Student: How does a nanobody grip a surface that mixes acidic and basic side chains with exposed backbone and a few greasy patches? The target is a LuxR family transcriptional regulator from the Terrabacteria group.

Target sequence: MKSQMSRINKEHRAELQQAYKELKKRAAVYQIRNTMNGKLFIDSTLNLKTLNGEKFMLNMGTHNNRSLQQEWKEFGEDAFVFEVLEELKKPENEYVDIKDELKKLKDKWLGQVQPYGEKGYN

Starting nanobody: QVQLVESGGGLVQAGGSLRLSCGASGTDVSRGGLGWYRQASGKQRELVASIGDGGPTKYADSVKGRFTISRDNAKNTVYLQMNSLKPEDTAVYYCKAGDRTRPGGDDYWGQGTQVTVSS

Structure prediction before any mutation:
Amino acid sequence: MKSQMSRINKEHRAELQQAYKELKKRAAVYQIRNTMNGKLFIDSTLNLKTLNGEKFMLNMGTHNNRSLQQEWKEFGEDAFVFEVLEELKKPENEYVDIKDELKKLKDKWLGQVQPYGEKGYN
Amino acid sequence: QVQLVESGGGLVQAGGSLRLSCGASGTDVSRGGLGWYRQASGKQRELVASIGDGGPTKYADSVKGRFTISRDNAKNTVYLQMNSLKPEDTAVYYCKAGDRTRPGGDDYWGQGTQVTVSS
């Protein structure tokens, strides 16, 4: 009795923790804007909390985008802002491919904004 | 439509001062992405000074300590105070701003104002 009740409670807490974790996730397309020259970098994330880590990487000089990293060092972090362009809508059911939907959303914004060459870092 | 109008240029002796103004319409100068550029005859346009959202500034090394960029949000105007002017500062000065009402908006330039510094 106690062992089965403990196992059921553990599984229930895991379900609640997973549901809570997914409710806190906010998949989105965002931009990093250099406010000194207007250049943009557009990317997507499955979880908006990852932007804190991206900022840390830029401060440490380890970001993968070479031109963004160079200007981050040159202008300093205070010159840049992170802005959410669009959050991905909650999936209608568990069969929706979140990664594919997020890729489509990012492609939409890249097409509209064209953050290439002198307009941005992409 | 964004329009930028520069004023305050002219002829000045070396060591003198000028204050350039860039009056903006169709955009909000408080949003950053504003700056002064200059182009001397036969040369490429270069950044002189810029001011970002919240106030950070950047200056070309050749003007640091002599030029000051500032912004008056109430007048929707950006200024460049130019002190201790040198003949090398002779150029057409341009104000630049972007359309900040949408991501990826176009950059706009003023028509320019001539600054000539005689020795």

Tutor: It has to repay the cost of stripping water from polar groups while fitting the nonpolar ones. All structures and outcomes here are computed, with no affinity measured. Numbering is sequential along each chain, with no antibody scheme. Each step changes the parent, the best design so far.

Student: What does Pro56Lys + Arg100Asn do? Pro56 in CDR2 rests on target Met36, and Arg100 in CDR3 lies near target Arg33, a like charge.

Tutor: The calculation disfavors it. No reliable pose emerges, so removing an apparent repulsion is not enough here.

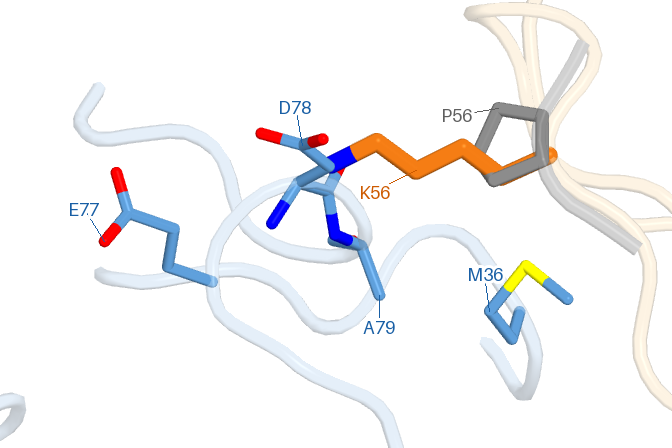
Pro56Lys overlaid on the parent pose near target Met36 and Asp78, with the old side chain gray, the new orange and target residues blue. Only one of the repeated predictions is pictured each time, with dashes for its possible hydrogen bonds; the description keeps to bonds found in a majority of the models.

Student: And Arg100Asn + Arg102Phe, where Arg102 has no steady partner?

Tutor: The modelled interface deteriorates, and the pose is uncertain. Both pairs remove Arg100, which suggests it may be useful.

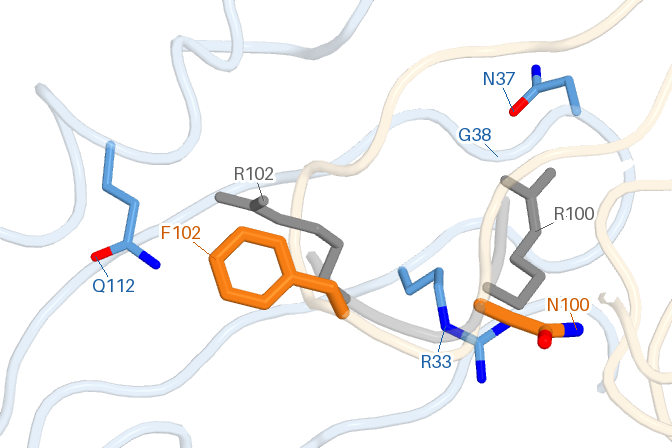
Arg100Asn + Arg102Phe with target Arg33, Asn37 and Gly38.

Student: In CDR1, Val29 has no lasting contact and Gly32 grazes target Thr35. What about Val29Phe + Gly32Asp?

Tutor: It is predicted to diminish binding. Without a dependable pose, neither change can be singled out.

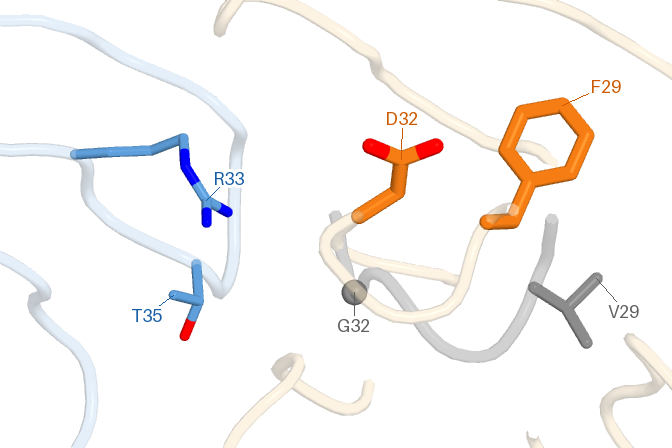
Val29Phe + Gly32Asp with target Arg33 and Thr35.

Student: Suppose it is Gly32Asp + Gly52Asn? Gly52 in CDR2 just brushes target Thr35 and Met36.

Tutor: That is disfavored too, with no settled pose. Replacing two glycines might restrict the loops.

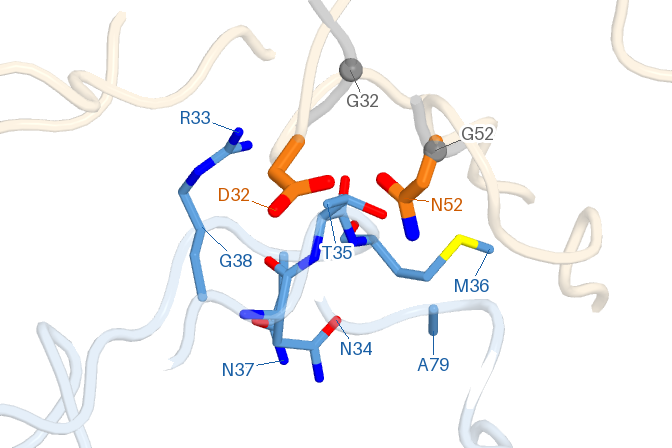
Gly32Asp + Gly52Asn overlaid on the parent pose near target Thr35 and Met36.

Student: How does Gly52Asn + Pro56Lys fare, at two positions beside target Met36?

Tutor: The modelled interface improves, and this becomes the parent. Asn52 hydrogen-bonds to target Thr35 and packs against it and Met36. Lys56 lies against target Met36, Asp78 and Ala79, forming a salt bridge with Asp78. Binder Arg100 now leans on target Arg33, although binder Asp53 loses its salt bridge there. An amide suits a hydroxyl and an amine suits a carboxylate, but the credit belongs to the pair.

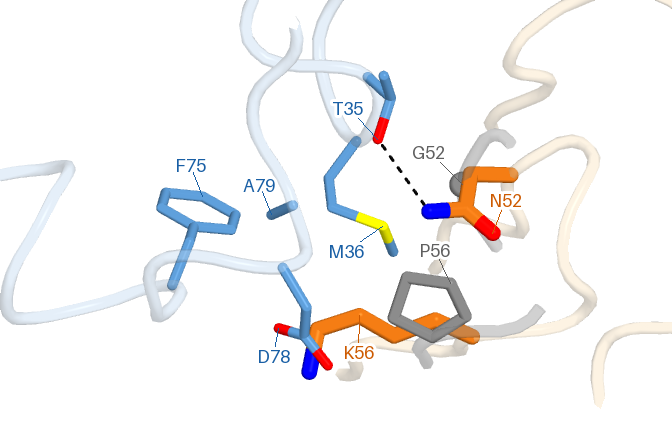
Gly52Asn + Pro56Lys with target Thr35, Met36 and Asp78.

Student: What of Ile51Tyr + Arg100Gly? Ile51 hardly reaches target Met36, while Arg100 lies on target Arg33.

Tutor: The calculation strongly disfavors it and finds no trustworthy pose. Glycine cannot supply arginine's packing, and tyrosine may disturb the nanobody's core.

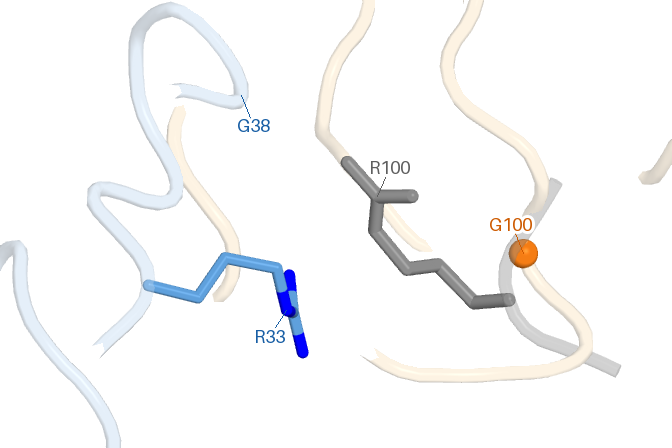
Arg100Gly overlaid on the parent pose near target Arg33 and Gly38.

Student: Lys58 in CDR2 packs against target Glu74 and Phe75. What happens with Lys58Ala + Arg100Asn?

Tutor: Predicted binding falls sharply, leaving the pose unresolved. Shortening both side chains probably gives up contact on two fronts.

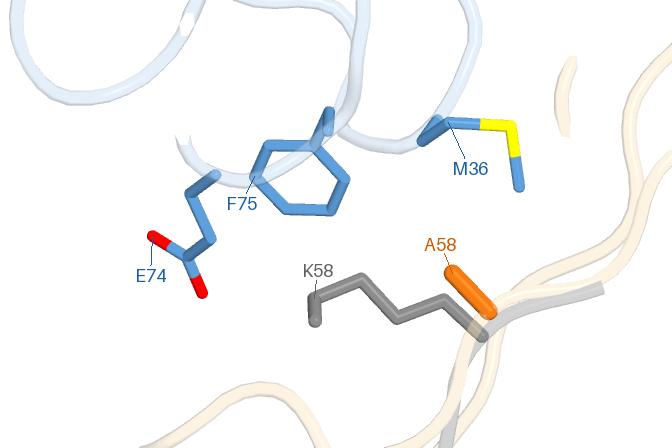
Lys58Ala with target Met36, Glu74 and Phe75.

Student: Consider Ile51Met + Lys56Val, which replaces the lysine paired with target Asp78.

Tutor: The modelled interface deteriorates badly. There is no firm pose to inspect, but valine lacks the reach and charge for that salt bridge.

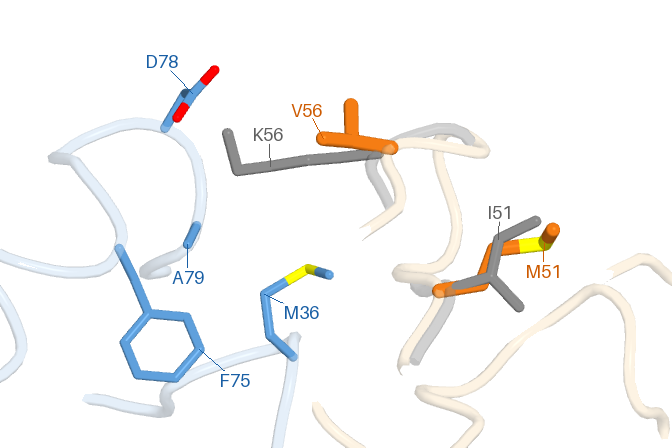
Ile51Met + Lys56Val overlaid on the parent pose near target Met36 and Asp78.

Student: Ser50 touches target Met36 and hydrogen-bonds to its backbone. How about Ser50Tyr + Arg100Asn?

Tutor: It is heavily disfavored, with no reliable pose. A ring may not fit where serine does, though losing Arg100 confounds that reading.

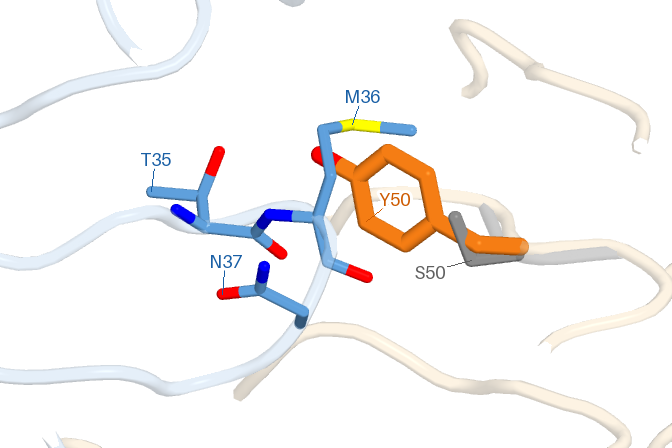
Ser50Tyr overlaid on the parent pose near target Thr35, Met36 and Asn37.

Student: And Val29Phe + Gly104Tyr? Gly104 in CDR3 skims target Gln31, Leu85 and Val113.

Tutor: This is predicted to diminish binding greatly. The pose is undetermined, so contacts cannot say which ring is responsible.

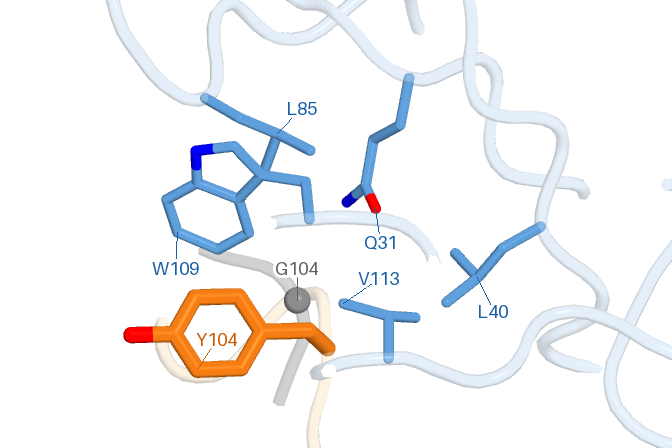
Gly104Tyr with target Gln31, Leu85, Trp109 and Val113.

Student: Asn52Val + Lys58Ile puts nonpolar groups at the contacts with target Thr35 and Glu74. What follows?

Tutor: A large deterioration in the modelled interface, and no dependable pose. Neither side chain can hydrogen-bond, which probably matters beside these polar partners.

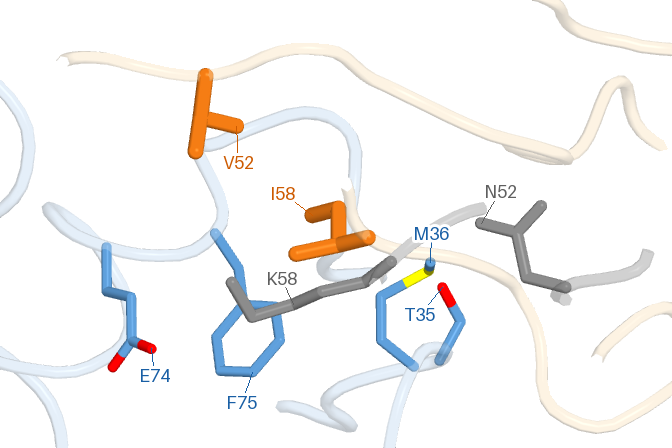
Asn52Val + Lys58Ile with target Thr35, Met36, Glu74 and Phe75.

Student: What about Lys58Met alone, keeping a long chain by target Glu74 and Phe75?

Tutor: The calculation disfavors it, and the pose is unclear. Methionine offers similar length without the charge, so the amine near Glu74 seems to count.

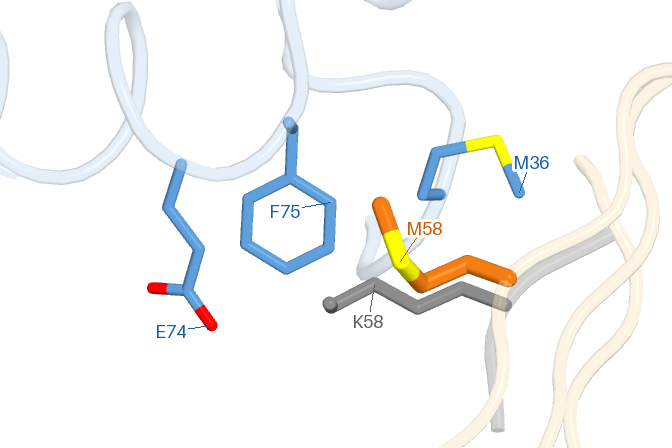
Lys58Met with target Met36, Glu74 and Phe75.

Student: Binder Gly33 in CDR1 grazes target Thr35, the partner of Asn52. How does Gly33Lys + Asn52Trp do?

Tutor: Predicted binding drops steeply, with no settled pose. Two large side chains may crowd this target loop.

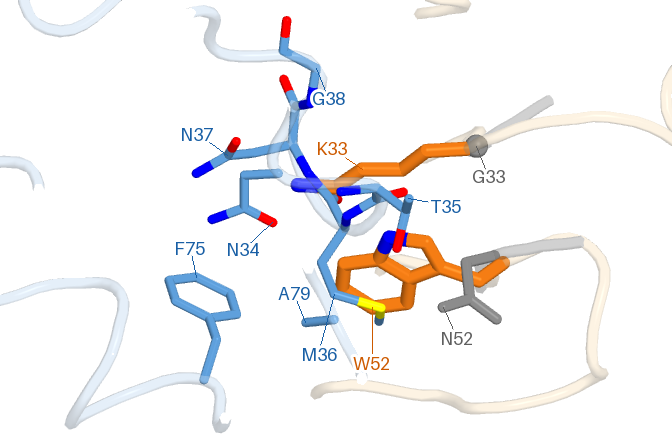
Gly33Lys + Asn52Trp overlaid on the parent pose near target Thr35 and Met36.

Student: And Gly104Thr, at the glycine lightly touching target Gln31, Leu85 and Val113?

Tutor: The modelled interface deteriorates. Yet Thr104 packs against target Trp109 and Val113, so the contacts do not explain it. A branched side chain might strain the loop.

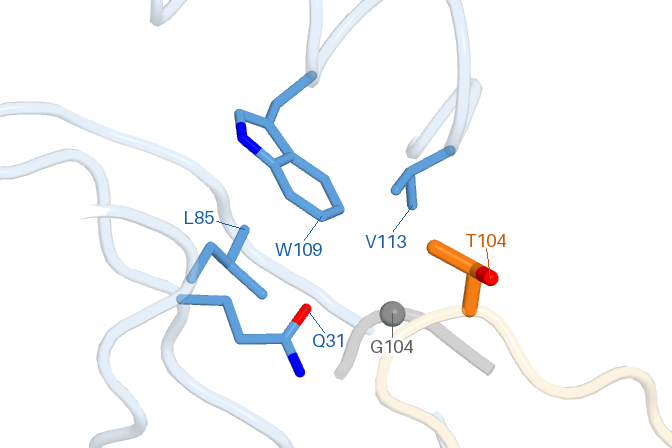
Gly104Thr with target Trp109 and Val113.

Student: What does Gly33Ala + Gly98Val do? Gly33 is close to target Thr35, and Gly98 in CDR3 has no steady contact.

Tutor: It is predicted to boost binding and becomes the parent. Ala33 meets target Met36, while Val98 brushes target Asn37 and Gly38. Modest side chains may fill gaps or steady the loops, though their shares cannot be separated.

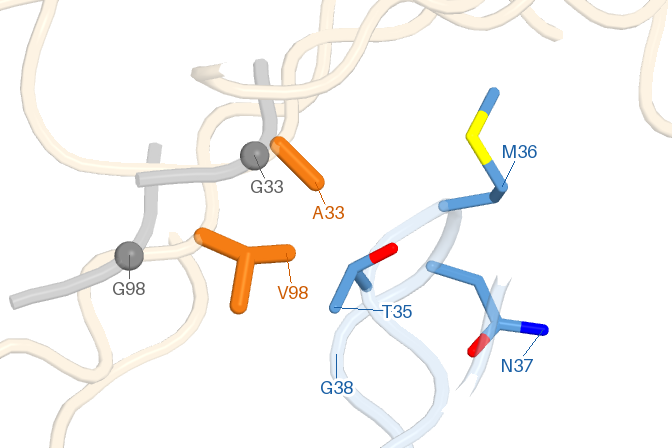
Gly33Ala + Gly98Val with target Met36, Asn37 and Gly38.

Student: Gly104 now skims target Leu40, Val113 and Lys119. What about Gly104Tyr alone?

Tutor: Predicted binding is essentially unchanged, so the parent stays. Tyr104 packs against target Trp109, Gln112 and Val113 and hydrogen-bonds to Gln112, but binder Pro103 loses its hold on Trp109. Gains and losses may cancel.

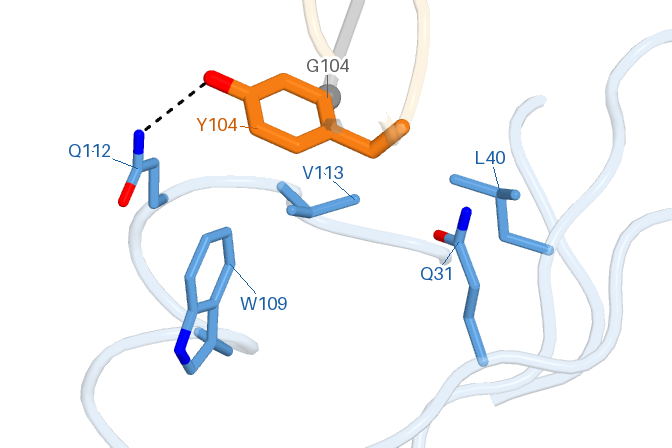
Gly104Tyr with target Trp109, Gln112 and Val113.

Student: And Gly32Asp alone, where the glycine now has no steady partner?

Tutor: The calculation favors it, making a new parent. Asp32 has no steady partner either, and Ala33 loses its packing on target Met36, so contacts offer no explanation. Any effect on loop shape or overall charge presumably depends on context, since earlier pairs containing this change are disfavored.

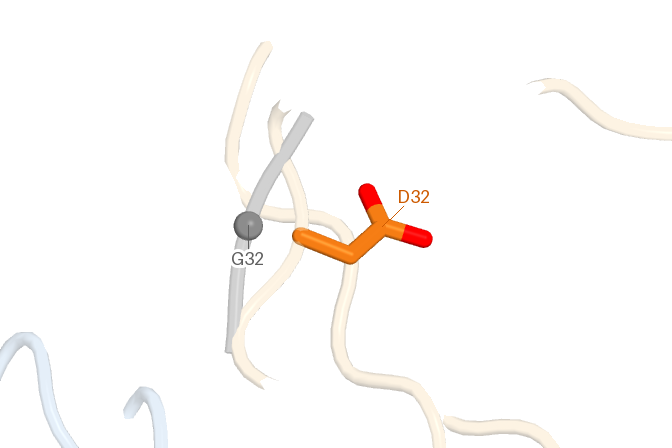
Gly32Asp, with no target residue close enough to draw.

Student: Here the backbone of Gly104 hydrogen-bonds to target Lys119, which Gly105 barely reaches. What comes of Gly104Tyr + Gly105Val?

Tutor: The modelled interface deteriorates severely. Tyr104 has no steady contact, the hydrogen bond is gone, and Val105 only grazes target Leu40 and Lys119. The turn may need at least one glycine.

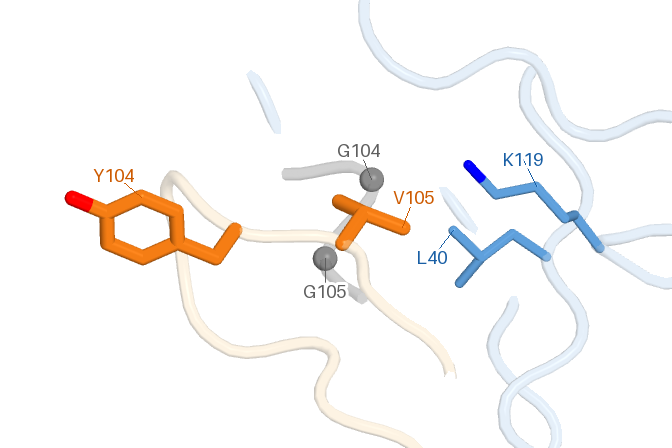
Gly104Tyr + Gly105Val near target Leu40 and Lys119, with the parent overlaid on the new pose.

Student: Which design comes out best, and what does this target want?

Tutor: The best carries Gly32Asp + Gly33Ala + Gly52Asn + Pro56Lys + Gly98Val. It is strongly favored over the start, with a confidently predicted interface.

Best design: QVQLVESGGGLVQAGGSLRLSCGASGTDVSRDALGWYRQASGKQRELVASINDGGKTKYADSVKGRFTISRDNAKNTVYLQMNSLKPEDTAVYYCKAVDRTRPGGDDYWGQGTQVTVSS

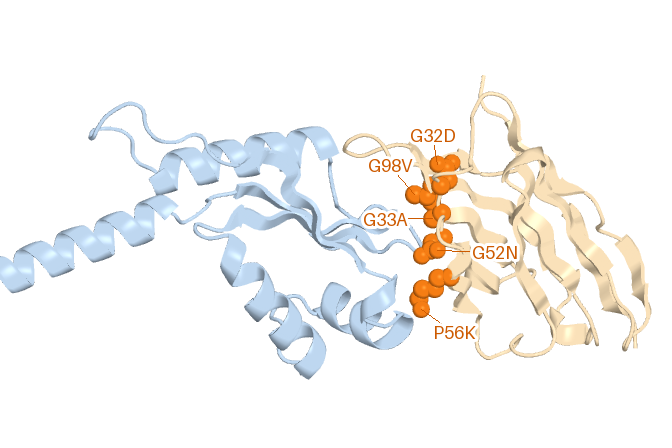
The final complex, with the target pale blue, the binder pale orange and side chains differing from the start as orange spheres.

Tutor: The predictions favor small polar side chains against the target's Thr35 and Met36 loop: Ser50 bonds to its backbone and Asn52 to Thr35. They favor long, positive ones beside the acidic helix, with Lys56 packing on Met36, Asp78 and Ala79, and Lys58 on Phe75 while pairing with Glu74.

In CDR3, Val98 rests on target Asn37 and Pro103 on Trp109, while Gly104 bonds to Lys119. Arg100 packs against target Arg33, Gly38 and Leu40 and bonds to the Gly38 backbone. It looks worth keeping despite the like charge, though it is never changed alone. In CDR1, Asp32 and Ala33 are favored without steady contacts.

The predictions argue against uncharged replacements for the two lysines, bulky rings at binder positions 50 to 52, and replacing both Gly104 and Gly105. Most of that evidence comes from paired changes, and whether any design really binds remains unknown.